Edits to a minibinder modelled against a rhodanese domain-containing protein

The target was a rhodanese domain-containing protein from an Actinomycetota bacterium, or possibly one domain of it.

Target sequence: MDIEFNKGRIDKDELKQAIEEKEVKVVEVMPASEYENGHIKSALNIEPSKIKDLAPKLLKKDDNIVVYCKDLTCLQSPFLVRWLRERGYKKVLDYEEGKADWKAAGYPMDYGKQP

Starting binder sequence: DREVERILRELRELVDSIGSSEMRALFDEIYDEAQALAEGAGASDEAERAERERRESHLIALIYRFLGNAGEFANRRDRRRIFDLATRLVRRVV

Here is the predicted structure of the unmutated complex.
Amino acid sequence: MDIEFNKGRIDKDELKQAIEEKEVKVVEVMPASEYENGHIKSALNIEPSKIKDLAPKLLKKDDNIVVYCKDLTCLQSPFLVRWLRERGYKKVLDYEEGKADWKAAGYPMDYGKQP
Amino acid sequence: DREVERILRELRELVDSIGSSEMRALFDEIYDEAQALAEGAGASDEAERAERERRESHLIALIYRFLGNAGEFANRRDRRRIFDLATRLVRRVV
Repeated sequence: MDIEFNKGRIDKDELKQAIEEKEVKVVEVMPASEYENGHIKSALNIEPSKIKDLAPKLLKKDDNIVVYCKDLTCLQSPFLVRWLRERGYKKVLDYEEGKADWKAAGYPMDYGKQP
Repeated sequence: DREVERILRELRELVDSIGSSEMRALFDEIYDEAQALAEGAGASDEAERAERERRESHLIALIYRFLGNAGEFANRRDRRRIFDLATRLVRRVV
């Protein structure tokens, strides 16, 4: 699928397709305990306190990146999106509805420390 | 730094209006770290650069916790304003 990064956002159906087609790196910006208790299949974890250290280790500037956190009230994902864009990561989208929306849809999740 | 002072003043007003003791405590720490970063300590030797890096990382961690509390305690309008102010603060001093 063609991902439109100028929209700034992606919904759960677009994200599910992009993951299946291996077109994106997905990042959960939550504490490790929340990630381990369930995360979107293939998602990486970046704890917000470790953004400066982990982002350059896990992400390349030309990657297609989707960021999410807990739900619509969570400000950590739009914060990471803004932070990344300011540092030259140009293909970054916010899955604003977050993990709660993904769970409610019954979409694929993994558990534990692995993506 | 007058812009940092304006941002911190507006954040303080929002925190006071919300009335969360958790947000007040986090704001006090954010205030101290942001002011220290804005003043730009003296000489720039290796130890001072390392100290600045530690303060920057700590401020980011505090902002993360602060935004999480805003998600819990603030209404939608205040969350949006807090996000804007927090983003501008980090851009200014980090």

All structures and binding effects described here were computed, and none was measured.

Trial 1 combined Glu53→Ile, Ile63→Met and Gly71→Leu in the binder's third helix with Arg91→Pro in its fourth, and predicted binding was weaker. The variant could not be placed reliably on the target. In the parent sequence, Ile63 lay against target Phe79 and Arg91 formed a salt bridge with target Glu86, while the other two residues only grazed the target. Proline cannot form that bridge and tends to disrupt helices, but no edit could be singled out.

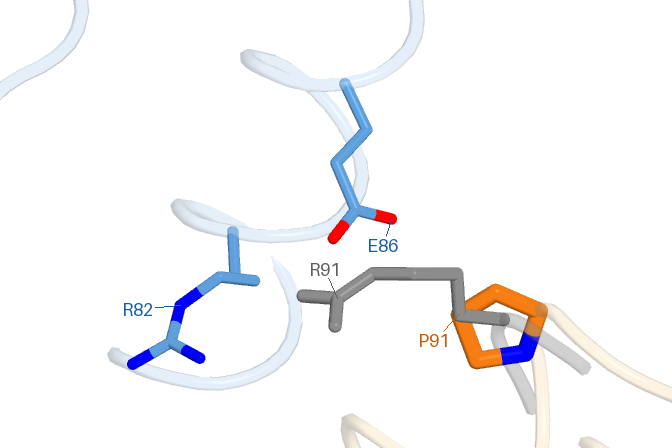
Arg91→Pro near target Arg82 and Glu86, overlaid on the parent's pose, with the old side chain gray, the new one orange and target residues blue. The close-ups each come from a single predicted structure, whose polar contacts are dashed; a bond that most other predictions lack is treated as absent in the text.

In trial 2, Phe83→Gln lowered predicted affinity and left no dependable model of the complex. Binder Phe83, in the fourth helix, had rested on target Pro78, Phe79 and Arg82. A polar amide was probably a poor substitute for an aromatic ring on this largely nonpolar patch.

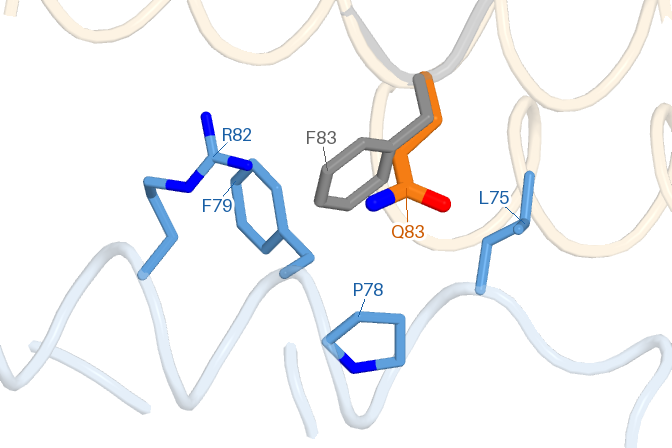
Phe83→Gln overlaid on the parent's pose, with target Leu75, Pro78, Phe79 and Arg82.

Trial 3, Phe83→Tyr, was predicted to destabilize the complex, again without a reliable pose. Tyrosine retains the ring and adds only a hydroxyl, so aromatic character alone seemed insufficient. The patch may have lacked room or a hydrogen-bonding partner for that group.

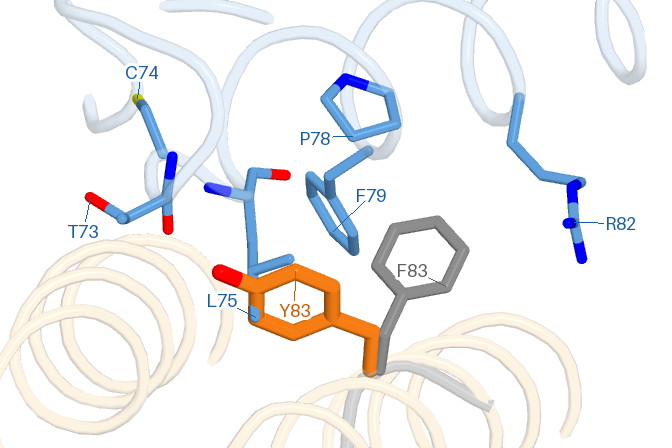
Phe83→Tyr overlaid on the parent's pose, with target Thr73, Cys74, Leu75, Pro78, Phe79 and Arg82.

With Thr87→Phe in trial 4, predicted binding was much stronger. Threonine, one helical turn beyond binder Phe83, had touched only target Arg82, whereas phenylalanine reached target Phe79, Arg82, Trp83 and Glu86. The ring plausibly covered aromatic surface, and the nonpolar stems of charged side chains, that threonine was too short to span. Contacts also shifted elsewhere: binder Asp84 gained a salt bridge with target Arg82, Ile60 moved from target Lys52 to Ser49, and Tyr64 lost its backbone hydrogen bond to target Gln76. This variant became the parent sequence.

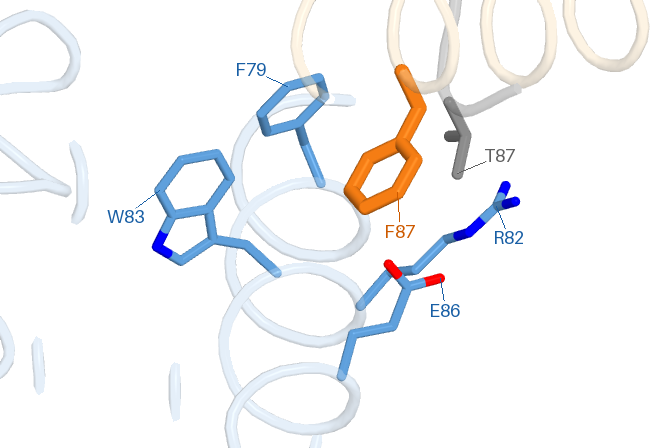
Thr87→Phe with target Phe79, Arg82, Trp83 and Glu86.

Trial 5 tested Phe83→Tyr on the new parent sequence, and predicted affinity fell sharply. The phenylalanine had been nestled against target Leu75, Pro78 and Phe79, and the tyrosine variant had no trustworthy pose. Binder Phe87 thus did not compensate for what appeared to be an intolerance of polar groups at position 83.

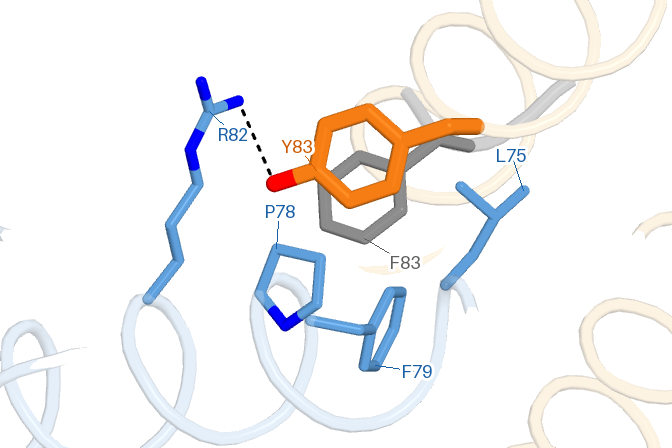
Phe83→Tyr with target Leu75, Pro78, Phe79 and Arg82.

Arg91→Lys, in trial 6, left predicted binding essentially unchanged. Lysine preserved the salt bridge with target Glu86 and avoided arginine's close approach to the like-charged target Arg82. Either cation apparently served, and the parent sequence kept arginine.

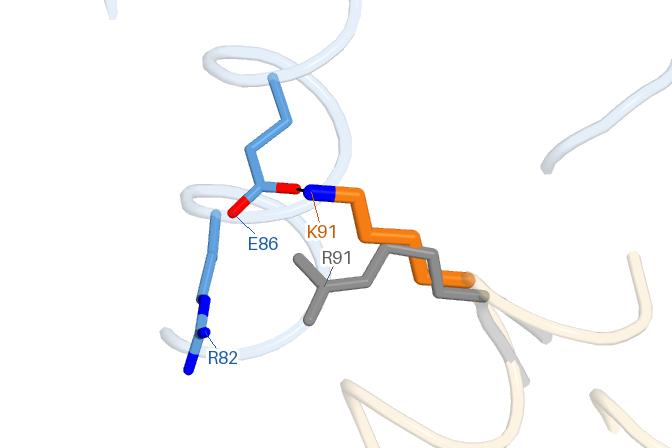
Arg91→Lys with target Arg82 and Glu86.

Trial 7 introduced Glu53→Asp, Glu56→Gln, Ser57→Asn and Ala61→Gly along the third helix, and predicted affinity rose. Binder Asp53 formed a salt bridge with target Lys52, where the glutamate had made no lasting contact, although it also lay near the target's own Asp53. Gln56 gave up its predecessor's bridge to Lys52 and leaned against that residue instead. Asn57 hydrogen-bonded to target Asp53, replacing serine's bond to the backbone of target Ser49, and position 61 still only brushed Ser49. Binder Tyr64 also regained its backbone bond to target Gln76. The rearranged polar contacts may have suited the adjacent opposite charges on the target, but individual contributions were not resolved. All four edits were carried forward.

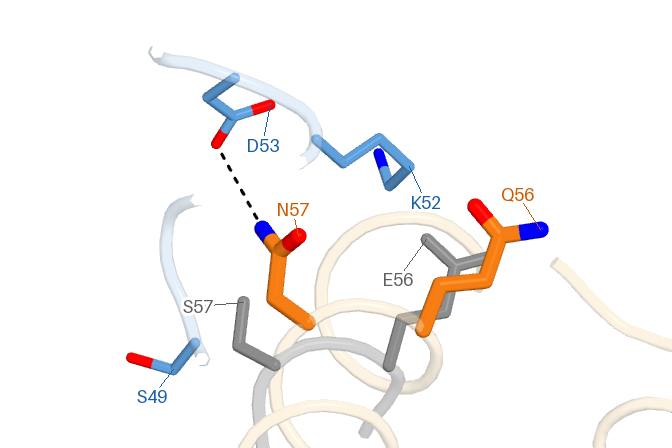
Ser57→Asn and Glu56→Gln with target Ser49, Lys52 and Asp53.

In trial 8, Arg80→Val made no appreciable difference to predicted affinity. The arginine, in the fourth helix, had no persistent partner, while valine touched Ile3 and Phe5 near the target's N-terminus. These added nonpolar contacts may have been too peripheral to matter, and the edit was not retained.

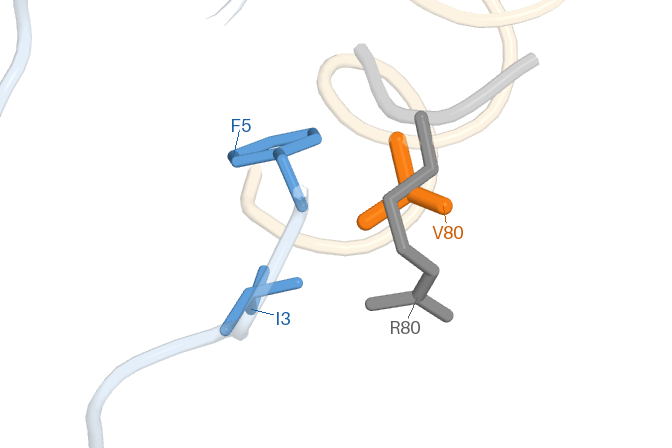
Arg80→Val with target Ile3 and Phe5.

Trial 9 joined Ile63→Leu, Tyr64→Ile, Phe83→Pro and Val90→Leu, a set predicted to destabilize the complex greatly. Leu63 lost isoleucine's contact with target Phe79, and Pro83 touched only target Leu75 instead of Pro78 and Phe79. Ile64 kept tyrosine's contacts with target Pro48 and Gln76 and added Phe79, on which Leu90 rested as valine had. Replacing Phe83 with a helix-breaking residue was a plausible cause, given the earlier results there, but the other edits could have contributed.

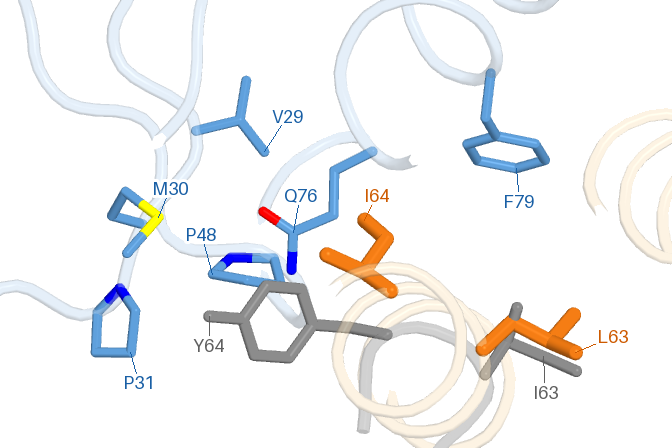
Tyr64→Ile and Ile63→Leu with target Val29, Met30, Pro31, Pro48, Gln76 and Phe79.

Tyr64→Gly, in trial 10, was predicted to stabilize the complex. Tyrosine had lain against target Pro48 and Gln76, and glycine gave up this packing while preserving the backbone hydrogen bond to Gln76. The contacts alone did not explain the gain. One possibility was that removing the side chain let the third helix settle against the target with less crowding. Gly64 entered the parent sequence.

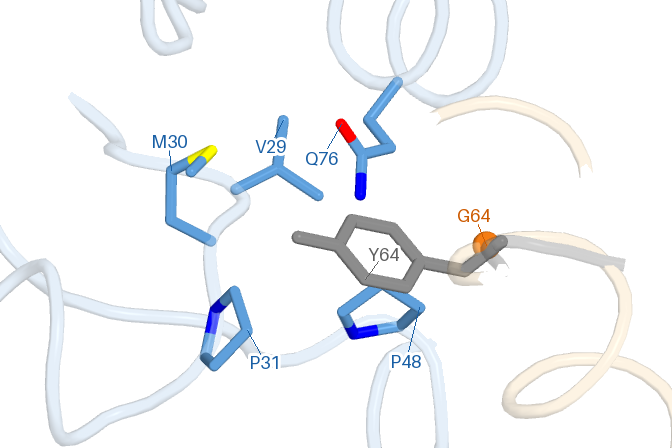
Tyr64→Gly with target Val29, Met30, Pro31, Pro48 and Gln76.

Trial 11 comprised Gln56→Val, Gly64→Phe, Arg79→Met and Val94→Gly, and predicted binding was far weaker. Phe64 pressed against target Pro48, Gln76 and Phe79, but the backbone bond to Gln76 disappeared. Val56 made fuller contact with target Lys52 than glutamine had, and Met79 touched target Leu75 as arginine had. At the binder's C-terminus, Gly94 traded valine's packing on Lys52 for a backbone hydrogen bond. Renewed bulk at position 64 may have been costly, although its effect was not isolated.

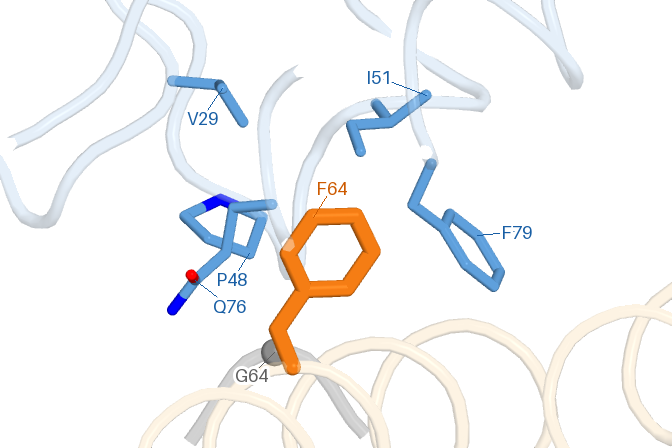
Gly64→Phe with target Val29, Pro48, Ile51, Gln76 and Phe79.

Predicted affinity held about level with Ile60→Leu in trial 12. Leucine maintained the contact with target Lys52 and extended to target Phe79, while binder Asn57 lost its hydrogen bond to target Asp53. The gain and loss may have offset each other, and isoleucine stayed.

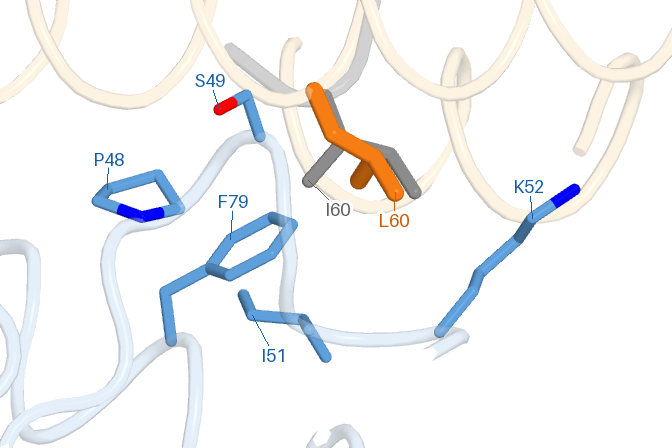
Ile60→Leu with target Pro48, Ser49, Ile51, Lys52 and Phe79.

In trial 13, Ile60→Val, Leu67→Phe, Ala70→Val and Arg79→Gln together caused a large fall in predicted affinity. Val60 touched target Ile51 instead of Lys52, and Gln79 largely withdrew from target Leu75, against which Val70 now sat more fully than alanine had. Phe67 kept leucine's contacts with target Leu75 and Phe79, adding Gln76 and a hydrogen bond between its backbone and that of Leu75. These new contacts gave no clear account of the decline. The larger residues may have crowded the third helix, or the shorter ones at 60 and 79 may have given up useful packing.

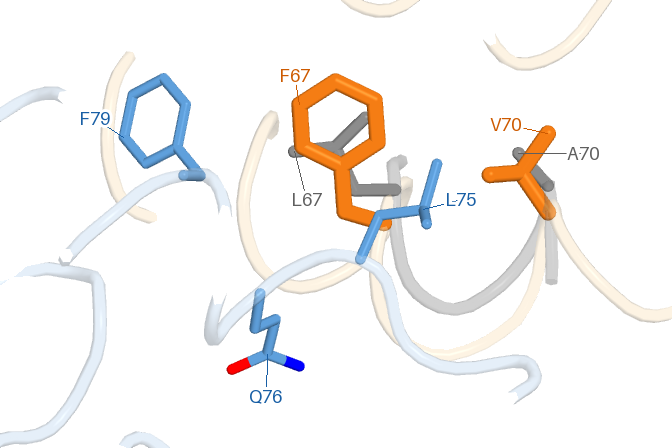
Leu67→Phe and Ala70→Val with target Leu75, Gln76 and Phe79.

Trial 14 made the single edit Gly64→Leu, and predicted binding was weaker. Leucine retained the backbone bond to target Gln76 and added packing against target Pro48, Gln76 and Phe79. Because glycine outperformed both leucine and tyrosine in single edits, a bulky side chain here seemed to cost more, perhaps through crowding, than its contacts returned.

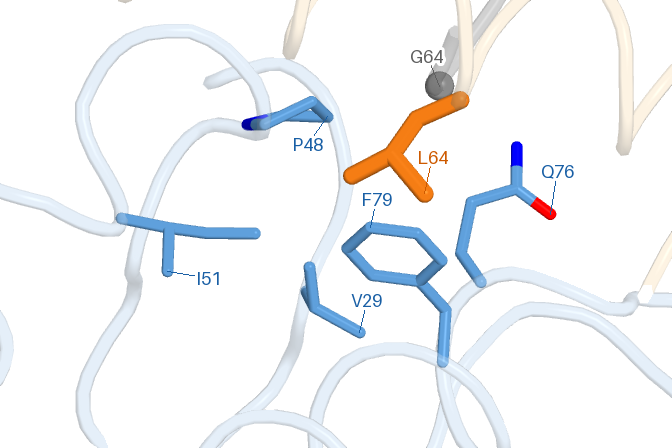
Gly64→Leu with target Val29, Pro48, Ile51, Gln76 and Phe79.

The combination of Ala36→Arg, Asn57→Asp, Ile60→Leu and Gly61→Ala in trial 15 was predicted to destabilize the complex. Position 36, in the second helix, had no stable target contact before or after. Asp57 exchanged the hydrogen bond to target Asp53 for a salt bridge with target Lys52, Leu60 again added target Phe79, and Ala61 packed against target Ser49, which glycine had only skimmed. Since Ile60→Leu alone had been neutral, the loss probably arose from the other edits or their combination, possibly from extra negative charge near target Asp53 or added bulk at position 61.

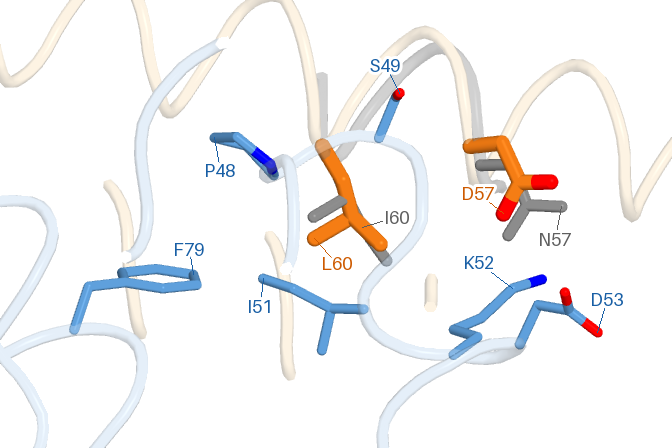
Ile60→Leu and Asn57→Asp with target Pro48, Ser49, Ile51, Lys52, Asp53 and Phe79.

In trial 16, Arg79→Lys had little effect on predicted binding. Both residues lay against target Leu75, presumably through their long aliphatic stems, and the parent sequence was left as it was.

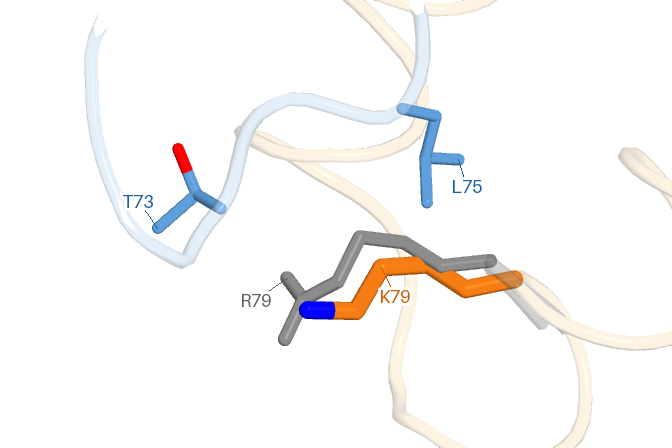
Arg79→Lys with target Thr73 and Leu75.

The best design overall was the one from trial 10, carrying Glu53→Asp, Glu56→Gln, Ser57→Asn, Ala61→Gly, Tyr64→Gly and Thr87→Phe. Its interface was modelled with confidence, and its predicted binding was much stronger than that of the starting design.

Final binder sequence: DREVERILRELRELVDSIGSSEMRALFDEIYDEAQALAEGAGASDEAERAERDRRQNHLIGLIGRFLGNAGEFANRRDRRRIFDLAFRLVRRVV

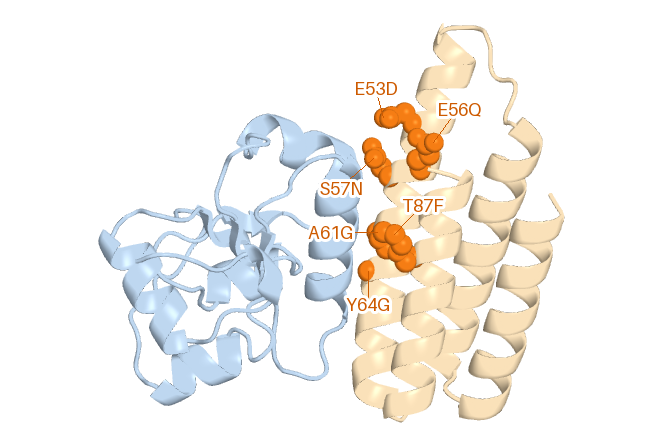
The final complex, with the target pale blue, the binder pale orange and side chains that differ from the start shown as orange spheres.

Overall, the predictions favored nonpolar coverage of the target's helical surface around Leu75, Pro78, Phe79 and Trp83. Phenylalanine was preferred at binder position 87, where it brought the largest predicted gain, and at 83, where even tyrosine was disfavored. Binder Ile63, Leu67 and Val90 completed the packing around target Phe79, although they were never varied alone. Position 64 did best as glycine, with its backbone hydrogen-bonded to target Gln76.

Around target Lys52 and Asp53, the favored arrangement had binder Asp53 and Asn57 as polar partners, introduced together with Gln56 and Gly61, and either isoleucine or leucine at 60 against Lys52, which Val94 also touched. Arginine and lysine served about equally at binder position 91, opposite target Glu86, and at 79, against target Leu75. The predictions argued against polar groups at 83 and bulky side chains at 64 and, less conclusively, against proline in the fourth helix. Additional contacts did not by themselves raise predicted affinity.